The target was a stress-response A/B barrel domain-containing protein.

Target sequence: MIRHMVMVKLKPGTSKEAQSLFDRFGAMVGSFDGLLGFSGGAYSSPEGINRGFNYGFSMDFRDAAARDRYLPSPEHVAIAQDIGPLLDGSFDDCVVAFDYVC

Starting minibinder sequence: MDLIEEIRRLVEELEEEGGASEFILRYARIMLRFLERLGEAEGRRGASREYRQLLRQFREAIRAAIRAARRRRRNQ

Predicted structure:
């Protein structure tokens, strides 16, 4: 299984937009072959070591082939278009993606 | 024009649209490079069906992104 993790810095006041995007991700679990699960939410730790990243999500793929079909897909690119305006700064400052086998 | 070259031209077209965000432009280039590298690995064997399907899906995705960027520009 591949866990695809993403953290983002979203603009203040965008919680409704963030929830809408997470709902769209979750809806794909039953329809995109090899996408096994989704979770996402706002940062909520008292540790405060999030480096300004205020939202995170993960997607679980059956294998690397499923993840590799997802990333360039029209479904994913459409969501990527809608995330862009919500970022609180540059691409380099506001998005981290990290994948691992599990 | 082969499919990967057609996609490269479409990404350039997306970059020229005034309605596209930095995020989608950077993401499109990252995915294009991924697909180019994958195609290089398959070059001596010829393109697999799976590789060609990825290219067709990404082409569709970029065309949709161009349309969305144009709609955003008109609604300014």

Every structure and every judgement of binding described here was computed rather than measured.

## Step 1: Gln57Asp

When Gln57Asp was assessed, the binder was predicted to outperform the starting design. Gln57, in the binder's third helix, had grazed target Arg69, Pro72 and Pro74, and the shorter aspartate grazed only the two prolines. Such faint contacts did not explain the gain. The Asp57 design became the running best.

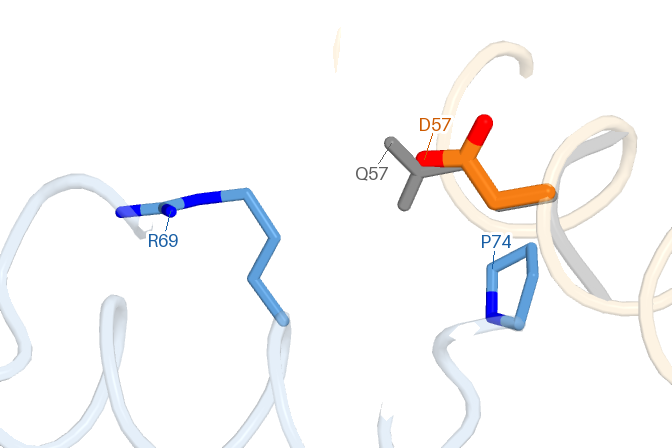
Gln57Asp near target Arg69 and Pro74, with the old side chain gray, the new one orange and the target's residues blue. Each close-up shows one of several predicted models, with close polar atoms joined by dashes; some don't hold up in repeat predictions, and the text doesn't count them.

## Step 2: Positions 27, 34, 61 and 72

Tyr27His, Phe34Asp, Ala61Ser and Arg72Leu gave a far poorer predicted binder than the running best and were discarded. Tyr27, in the second helix, had packed against target His76 and hydrogen-bonded to it and to the Leu71 backbone. Phe34 had rested on target Asp68, Ala61 on Pro74 and Val77, and Arg72 only lightly on Gln81 and Asp82. The variant could not be placed reliably, and no single swap could be blamed.

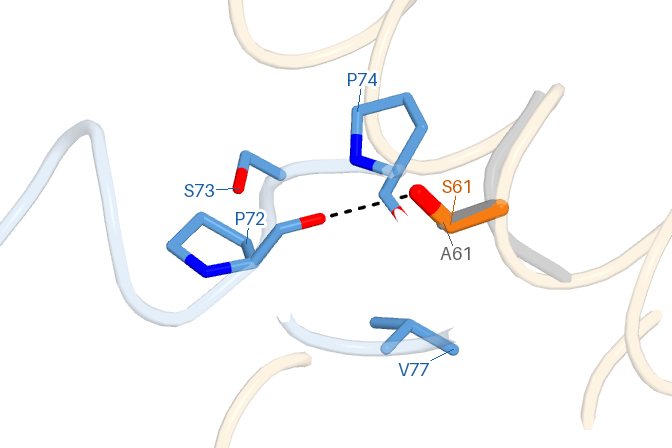
Ala61Ser beside target Pro72, Ser73, Pro74 and Val77.

## Step 3: Ser21Asn

Predicted binding with Ser21Asn held. The loop serine had brushed target Gly84, whereas asparagine hydrogen-bonded to the Gln81 backbone. Binder Tyr27 gained packing on target Val77 while binder Ile24 lost it on Ala80, perhaps an even trade. The swap was not kept.

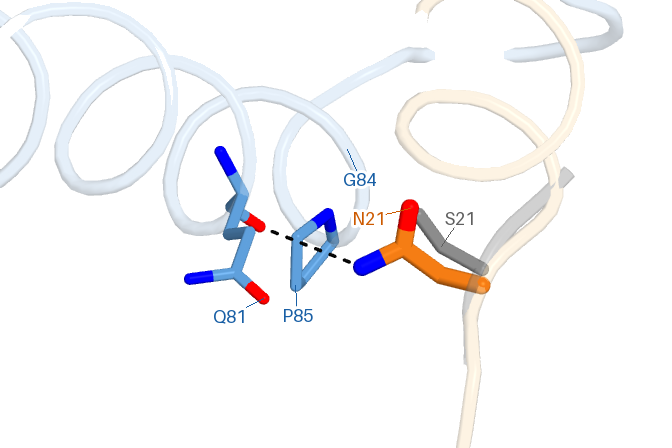
Ser21Asn with target Gln81, Gly84 and Pro85.

## Step 4: Positions 23, 24, 31 and 64

The consequence of Phe23Tyr, Ile24Trp, Met31Trp and Ala64Leu was far worse predicted binding, and all were dropped. Phe23 had nestled among target Ala80, Gly84, Leu87, Phe91 and Val95. Ile24 had covered target Ala80 and Gln81, Met31 had covered Leu71 and Pro72, and binder Ala64 had just reached Gln81. Every swap added bulk, so crowding was plausible, but no dependable model of the complex emerged to show it.

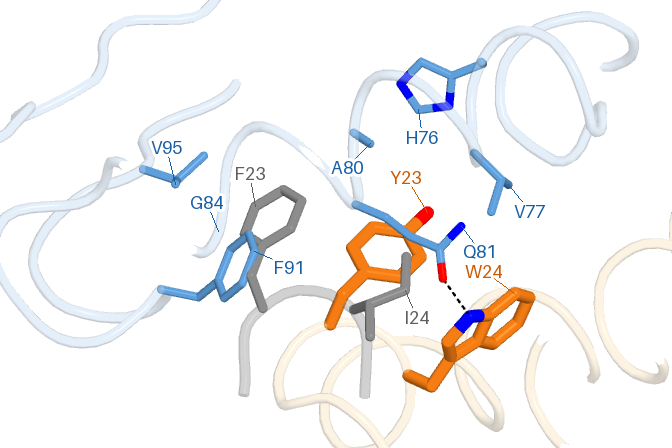
Phe23Tyr and Ile24Trp with target residues including Ala80, Gln81 and Phe91.

## Step 5: Positions 24, 26, 27 and 68

With Ile24Asn, Arg26Glu, Tyr27Pro and Ala68Leu, the binder was predicted to underperform the running best severely. No trustworthy bound arrangement was found, and the swaps were rejected. Arg26 had lain on target Phe91 and formed a salt bridge with Asp92, which glutamate would be expected to repel. Proline could not supply the tyrosine's hydrogen bonds and may have distorted the second helix. These effects could not be separated from those at binder positions 24 and 68, both beside target Gln81.

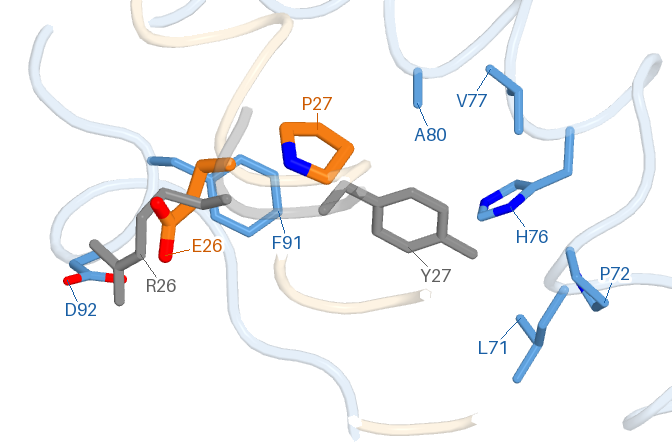
Tyr27Pro and Arg26Glu with target residues including His76, Phe91 and Asp92.

## Step 6: Phe23Leu and Tyr27Gln

Phe23Leu and Tyr27Gln made a much poorer predicted binder and were set aside. Leucine still occupied most of the phenylalanine's nonpolar site, losing target Val95 and adding Ile83. Glutamine lost the tyrosine's hydrogen bonds and only skimmed target His76 and Phe91, while binder Leu35 gained packing on Pro72. The contacts pointed toward position 27 as the larger loss, although neither swap was isolated.

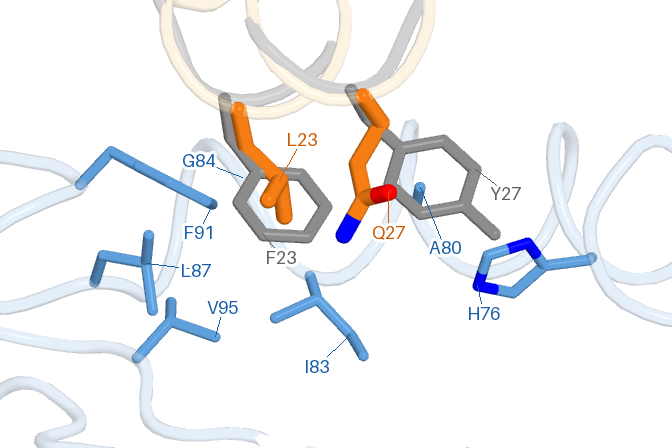
Phe23Leu and Tyr27Gln with target residues including His76, Ile83, Phe91 and Val95.

## Step 7: Tyr27Met and Ala61Glu

Modelled binding with Tyr27Met and Ala61Glu worsened greatly, and neither was kept. The binder's position became uncertain, leaving only chemical inference. Methionine lacked the ring and hydroxyl that had served at target His76 and Leu71. Glutamate put a larger, charged group where Ala61 had fitted against target Pro74 and Val77.

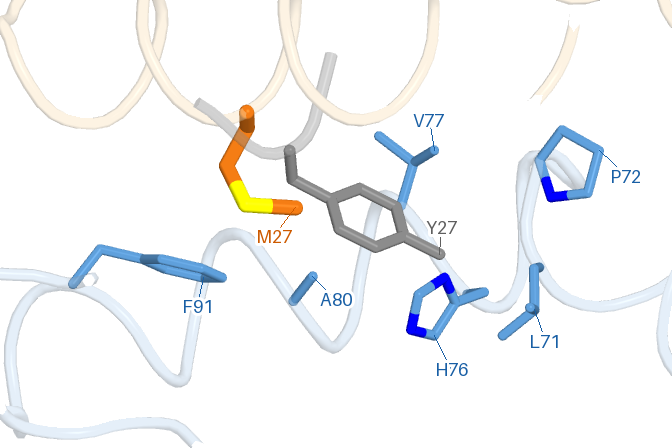
Tyr27Met with target residues including Leu71, His76 and Val77.

## Step 8: Positions 23, 24, 34 and 72

The result of Phe23Gln, Ile24Leu, Phe34Gln and Arg72Glu was worse predicted binding, so the running best stood. Gln23 hydrogen-bonded to the target's Gly89 backbone but gave up Ala80 and Val95. Leu24 kept only target Gln81, Gln34 scarcely reached Asp68 and Leu71, and binder Glu72 had no lasting contact. The new hydrogen bond, with added packing by binder Tyr27 and Phe58, apparently did not repay these losses.

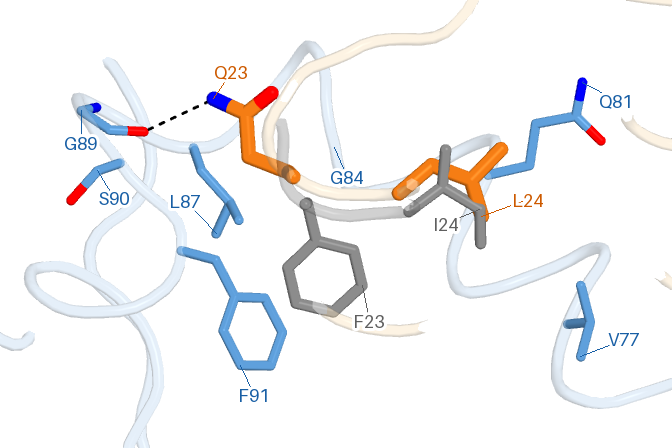
Phe23Gln and Ile24Leu with target residues including Gln81, Gly89 and Phe91.

## Step 9: Leu38Arg and Ala64Gln

Assessed with Leu38Arg and Ala64Gln, the binder was predicted to outperform the running best, and both swaps were carried forward. In the second helix, Leu38 had made no stable contact, whereas arginine just reached target Asp68, possibly adding charge attraction. In the third, glutamine extended the alanine's light touch on target Gln81 to Pro74 and Ala78. Either swap could have supplied the gain.

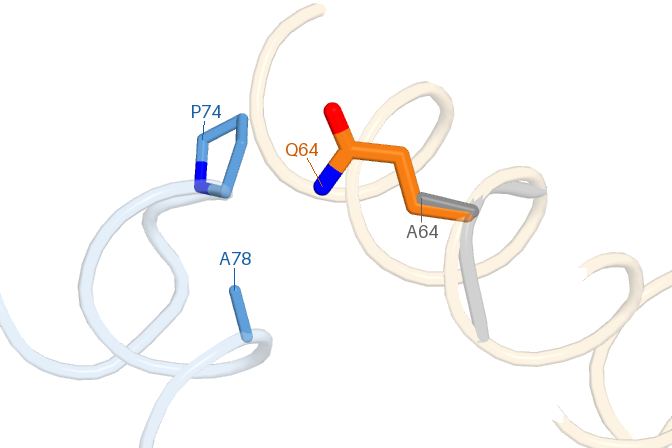
Ala64Gln beside target Pro74 and Ala78.

## Step 10: Positions 23, 34, 38 and 54

Phe23Ala, Phe34Leu, Arg38Gly and Leu54Ile yielded a poorer predicted binder and were not retained. Ala23 kept only target Phe91 from the phenylalanine's broad site, and Leu34 and Gly38 lost touch with target Asp68. Ile54, in the third helix, stayed on target Arg69 and added Pro72. Thinner packing along the second helix probably outweighed the contacts gained elsewhere.

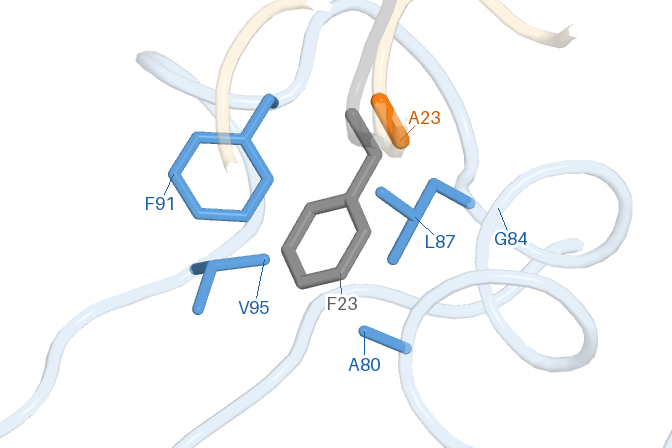
Phe23Ala with target Ala80, Gly84, Leu87, Phe91 and Val95.

## Step 11: Glu60Gln and Ala65Gln

Computed binding with Glu60Gln and Ala65Gln worsened, and both third-helix swaps were dropped. Gln60 lay against target Pro74 as glutamate had, and Gln65 packed against target Val77 and Gln81, which alanine had only grazed. The contacts, which grew, did not explain the decline.

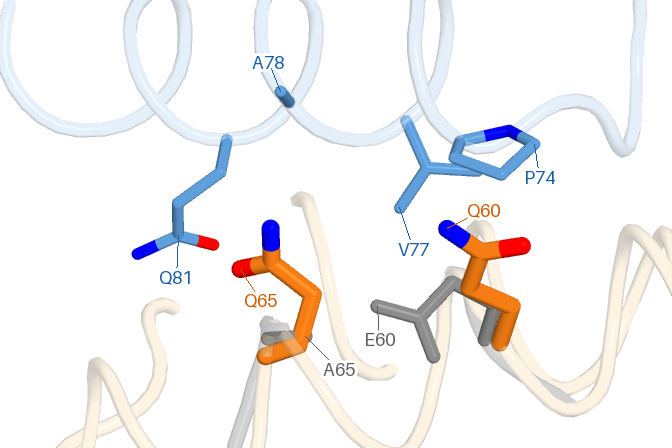
Ala65Gln and Glu60Gln with target Pro74, Val77, Ala78 and Gln81.

## Step 12: Leu54Ile

Leu54Ile alone had little consequence for predicted binding and was not adopted. Both isomers leaned on target Arg69, suggesting that either nonpolar shape suited the site. A salt bridge appeared between binder Glu50 and that arginine without evident benefit.

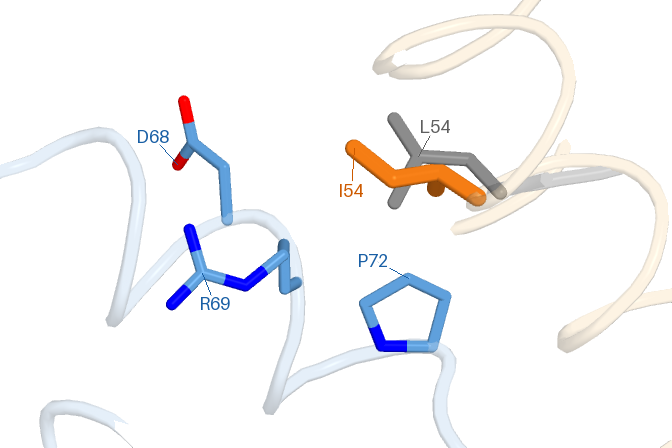
Leu54Ile beside target Asp68, Arg69 and Pro72.

## Step 13: Glu40Arg and Leu54Ile

With Glu40Arg and Leu54Ile, the binder was predicted to perform like the running best, which stayed in place. Position 40, in the second helix, made no persistent target contact with either charge, which probably explained its tolerance. Ile54 again rested on target Arg69, and the salt bridge from binder Glu50 returned.

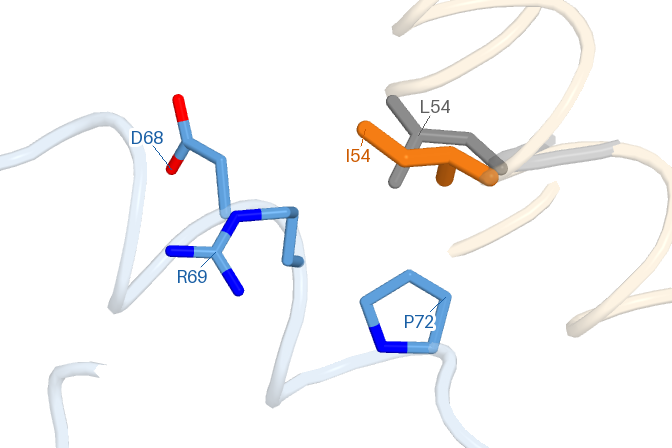
Leu54Ile with target Asp68, Arg69 and Pro72.

## Step 14: Ser21Ile and Glu22His

Ser21Ile and Glu22His produced a poorer predicted binder and were rejected. In the running best, Ser21 sat against target Gly84, while Glu22, at the start of the second helix, packed against target Phe91 and hydrogen-bonded to its backbone. Neither replacement held a contact, and binder Phe23 lost target Val95. This end of the interface appeared to have loosened.

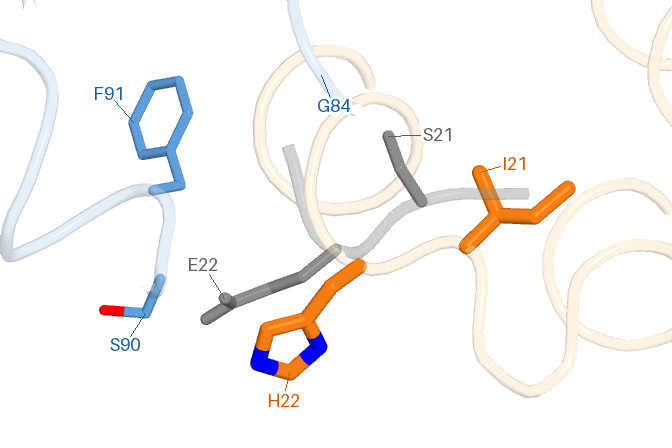
Glu22His and Ser21Ile with target Gly84, Ser90 and Phe91.

## Step 15: Positions 21, 50, 54 and 68

Predicted binding with Ser21Asn, Glu50Ala, Leu54Ile and Ala68Val improved, and all four entered the running best. Asn21 exchanged packing on target Gly84 for a hydrogen bond to the Gln81 backbone, and Val68 packed against that same glutamine, which alanine had hardly reached. Ile54 remained on target Arg69, and neither residue at position 50 held a contact.

Elsewhere, binder Arg72 formed a salt bridge with target Asp82, Tyr27 gained target Val77, Phe23 traded target Leu87 for Ile83, and Ile24 lost target Ala80. Ser21Asn and Leu54Ile had each been neutral in earlier designs, so the gain may have come from the other swaps or from the combination.

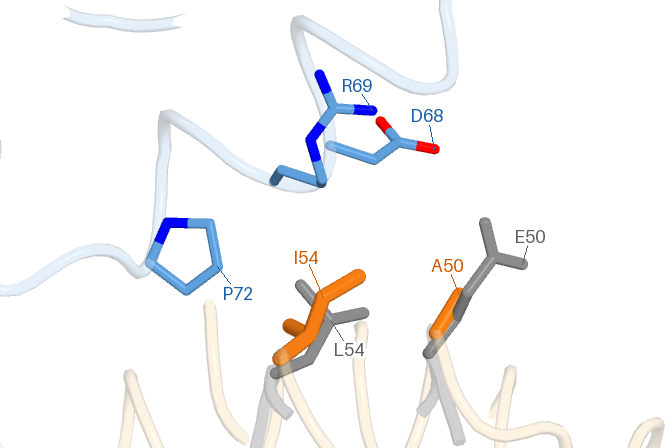
Leu54Ile and Glu50Ala with target Asp68, Arg69 and Pro72.

## Step 16: Glu22Gly and Asp57Glu

The effect of Glu22Gly and Asp57Glu was weaker predicted binding, and both were discarded. Glycine surrendered the packing on target Ser90 and Phe91 and the hydrogen bond to the Phe91 backbone. The longer Glu57 packed against target Pro74, while binder Gln64 lost its hydrogen bond to that proline's backbone and its packing on Ala78. Either site could have accounted for the decline, which came despite new hydrogen bonds to target Gln81.

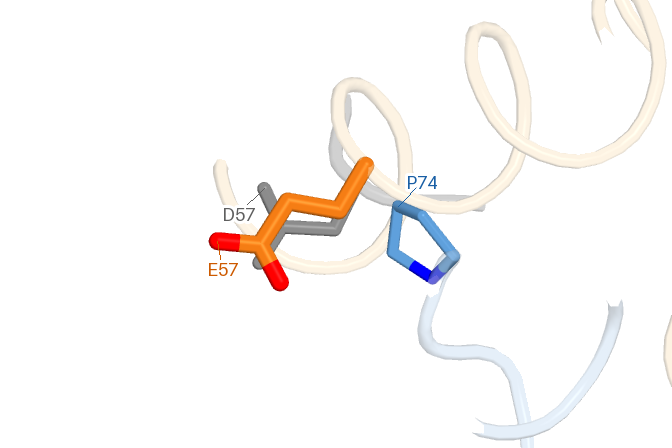
Asp57Glu beside target Pro74.

## Step 17: Positions 34, 67, 68 and 70

When Phe34Ala, Arg67Gly, Val68Ile and Arg70Gln were assessed, the binder was predicted to match the running best, and none was kept. Ala34 lost target Asp68, and Ile68 touched target Gln81 more lightly than valine had. Third-helix positions 67 and 70 had no regular contact before or after. The Phe34 ring therefore seemed dispensable in this setting.

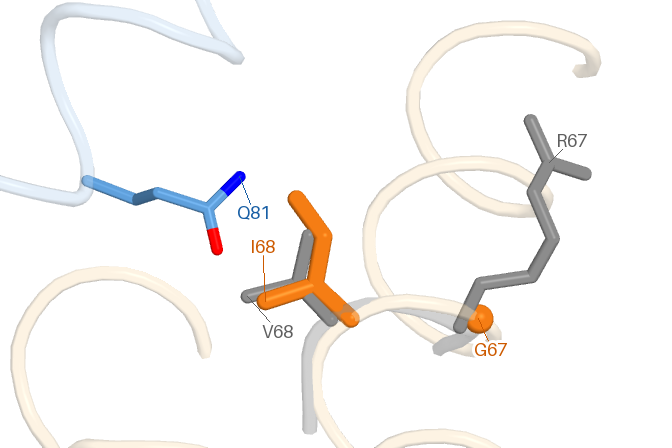
Val68Ile and Arg67Gly with target Gln81.

## Step 18: Asp57Ala

Asp57Ala gave a poorer predicted binder, so aspartate stayed. Both residues only brushed target Pro72 and Pro74, although binder Gln64 lost target Ala78 and Phe23 regained target Leu87. Direct contacts again left the preference unexplained. Aspartate's advantage over both glutamine and alanine may have involved its charge or an indirect effect on the third helix.

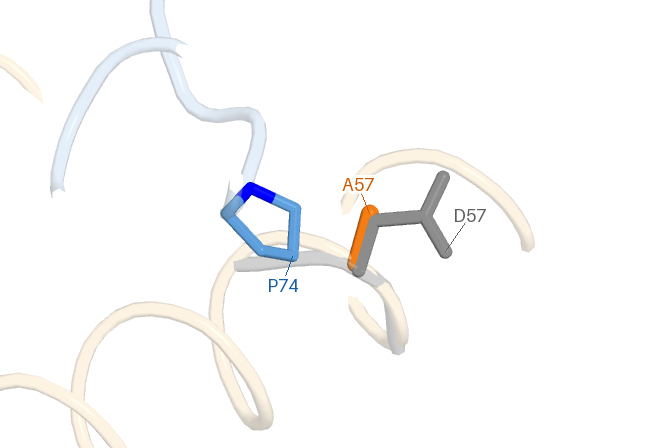
Asp57Ala beside target Pro74.

## Step 19: Asn21Tyr and Asp57Ile

Modelled binding with Asn21Tyr and Asp57Ile worsened sharply, and the pair was rejected. Tyr21 lay on target Pro85 and gave up the hydrogen bond to Gln81, while Ile57 settled against target Ser73. Binder Tyr27 and Gln64 lost target Val77 and Ala78, respectively. Bulkier, less polar residues may have shifted the fit, but their separate shares were unknown.

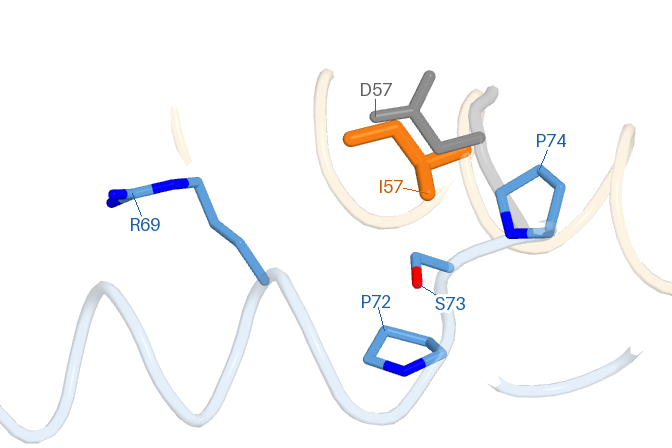
Asp57Ile with target Arg69, Pro72, Ser73 and Pro74.

## The final design and what the target favored

The best design came from step 15 and carried Ser21Asn, Leu38Arg, Glu50Ala, Leu54Ile, Gln57Asp, Ala64Gln and Ala68Val. It was predicted to bind far better than the start, through a confidently modelled interface.

Final sequence: MDLIEEIRRLVEELEEEGGANEFILRYARIMLRFLERRGEAEGRRGASRAYRQILRDFREAIRQAIRVARRRRRNQ

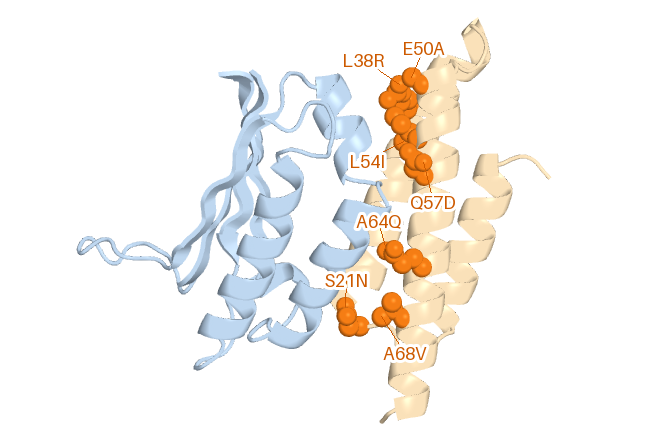
The whole final complex, with the target pale blue, the binder pale orange and side chains that differ from the start as orange spheres.

The predictions favored two aromatic anchors in the binder's second helix: Phe23 in the nonpolar site around target Ala80, Ile83, Gly84, Phe91 and Val95, and Tyr27 hydrogen-bonding to target His76 and the Leu71 backbone. Every variant replacing either fared worse, always far worse for Tyr27, although neither was changed alone. Around them, binder Glu22 bonded to the target's Phe91 backbone and Arg26 paired with target Asp92, while binder Ile24, Ile30 and Met31 supplied nonpolar packing.

In the third helix, the clearest preference was for aspartate at 57. The favored design also had a small Ala61 against target Pro74 and Val77, Gln64 bonding to the Pro74 backbone, and Arg72 opposite target Asp82. Binder Val68 and the loop residue Asn21 both engaged target Gln81. Binder position 54 accepted leucine or isoleucine, and positions 34, 40, 67 and 70 appeared tolerant.

The predictions disfavored designs that replaced the aromatic anchors, Glu22 or Asp57, reversed the charge of Arg26, put proline in the second helix, or enlarged several closely packed residues at once. Most of these cautions rested on combined swaps, and an added contact alone was no assurance of better predicted binding.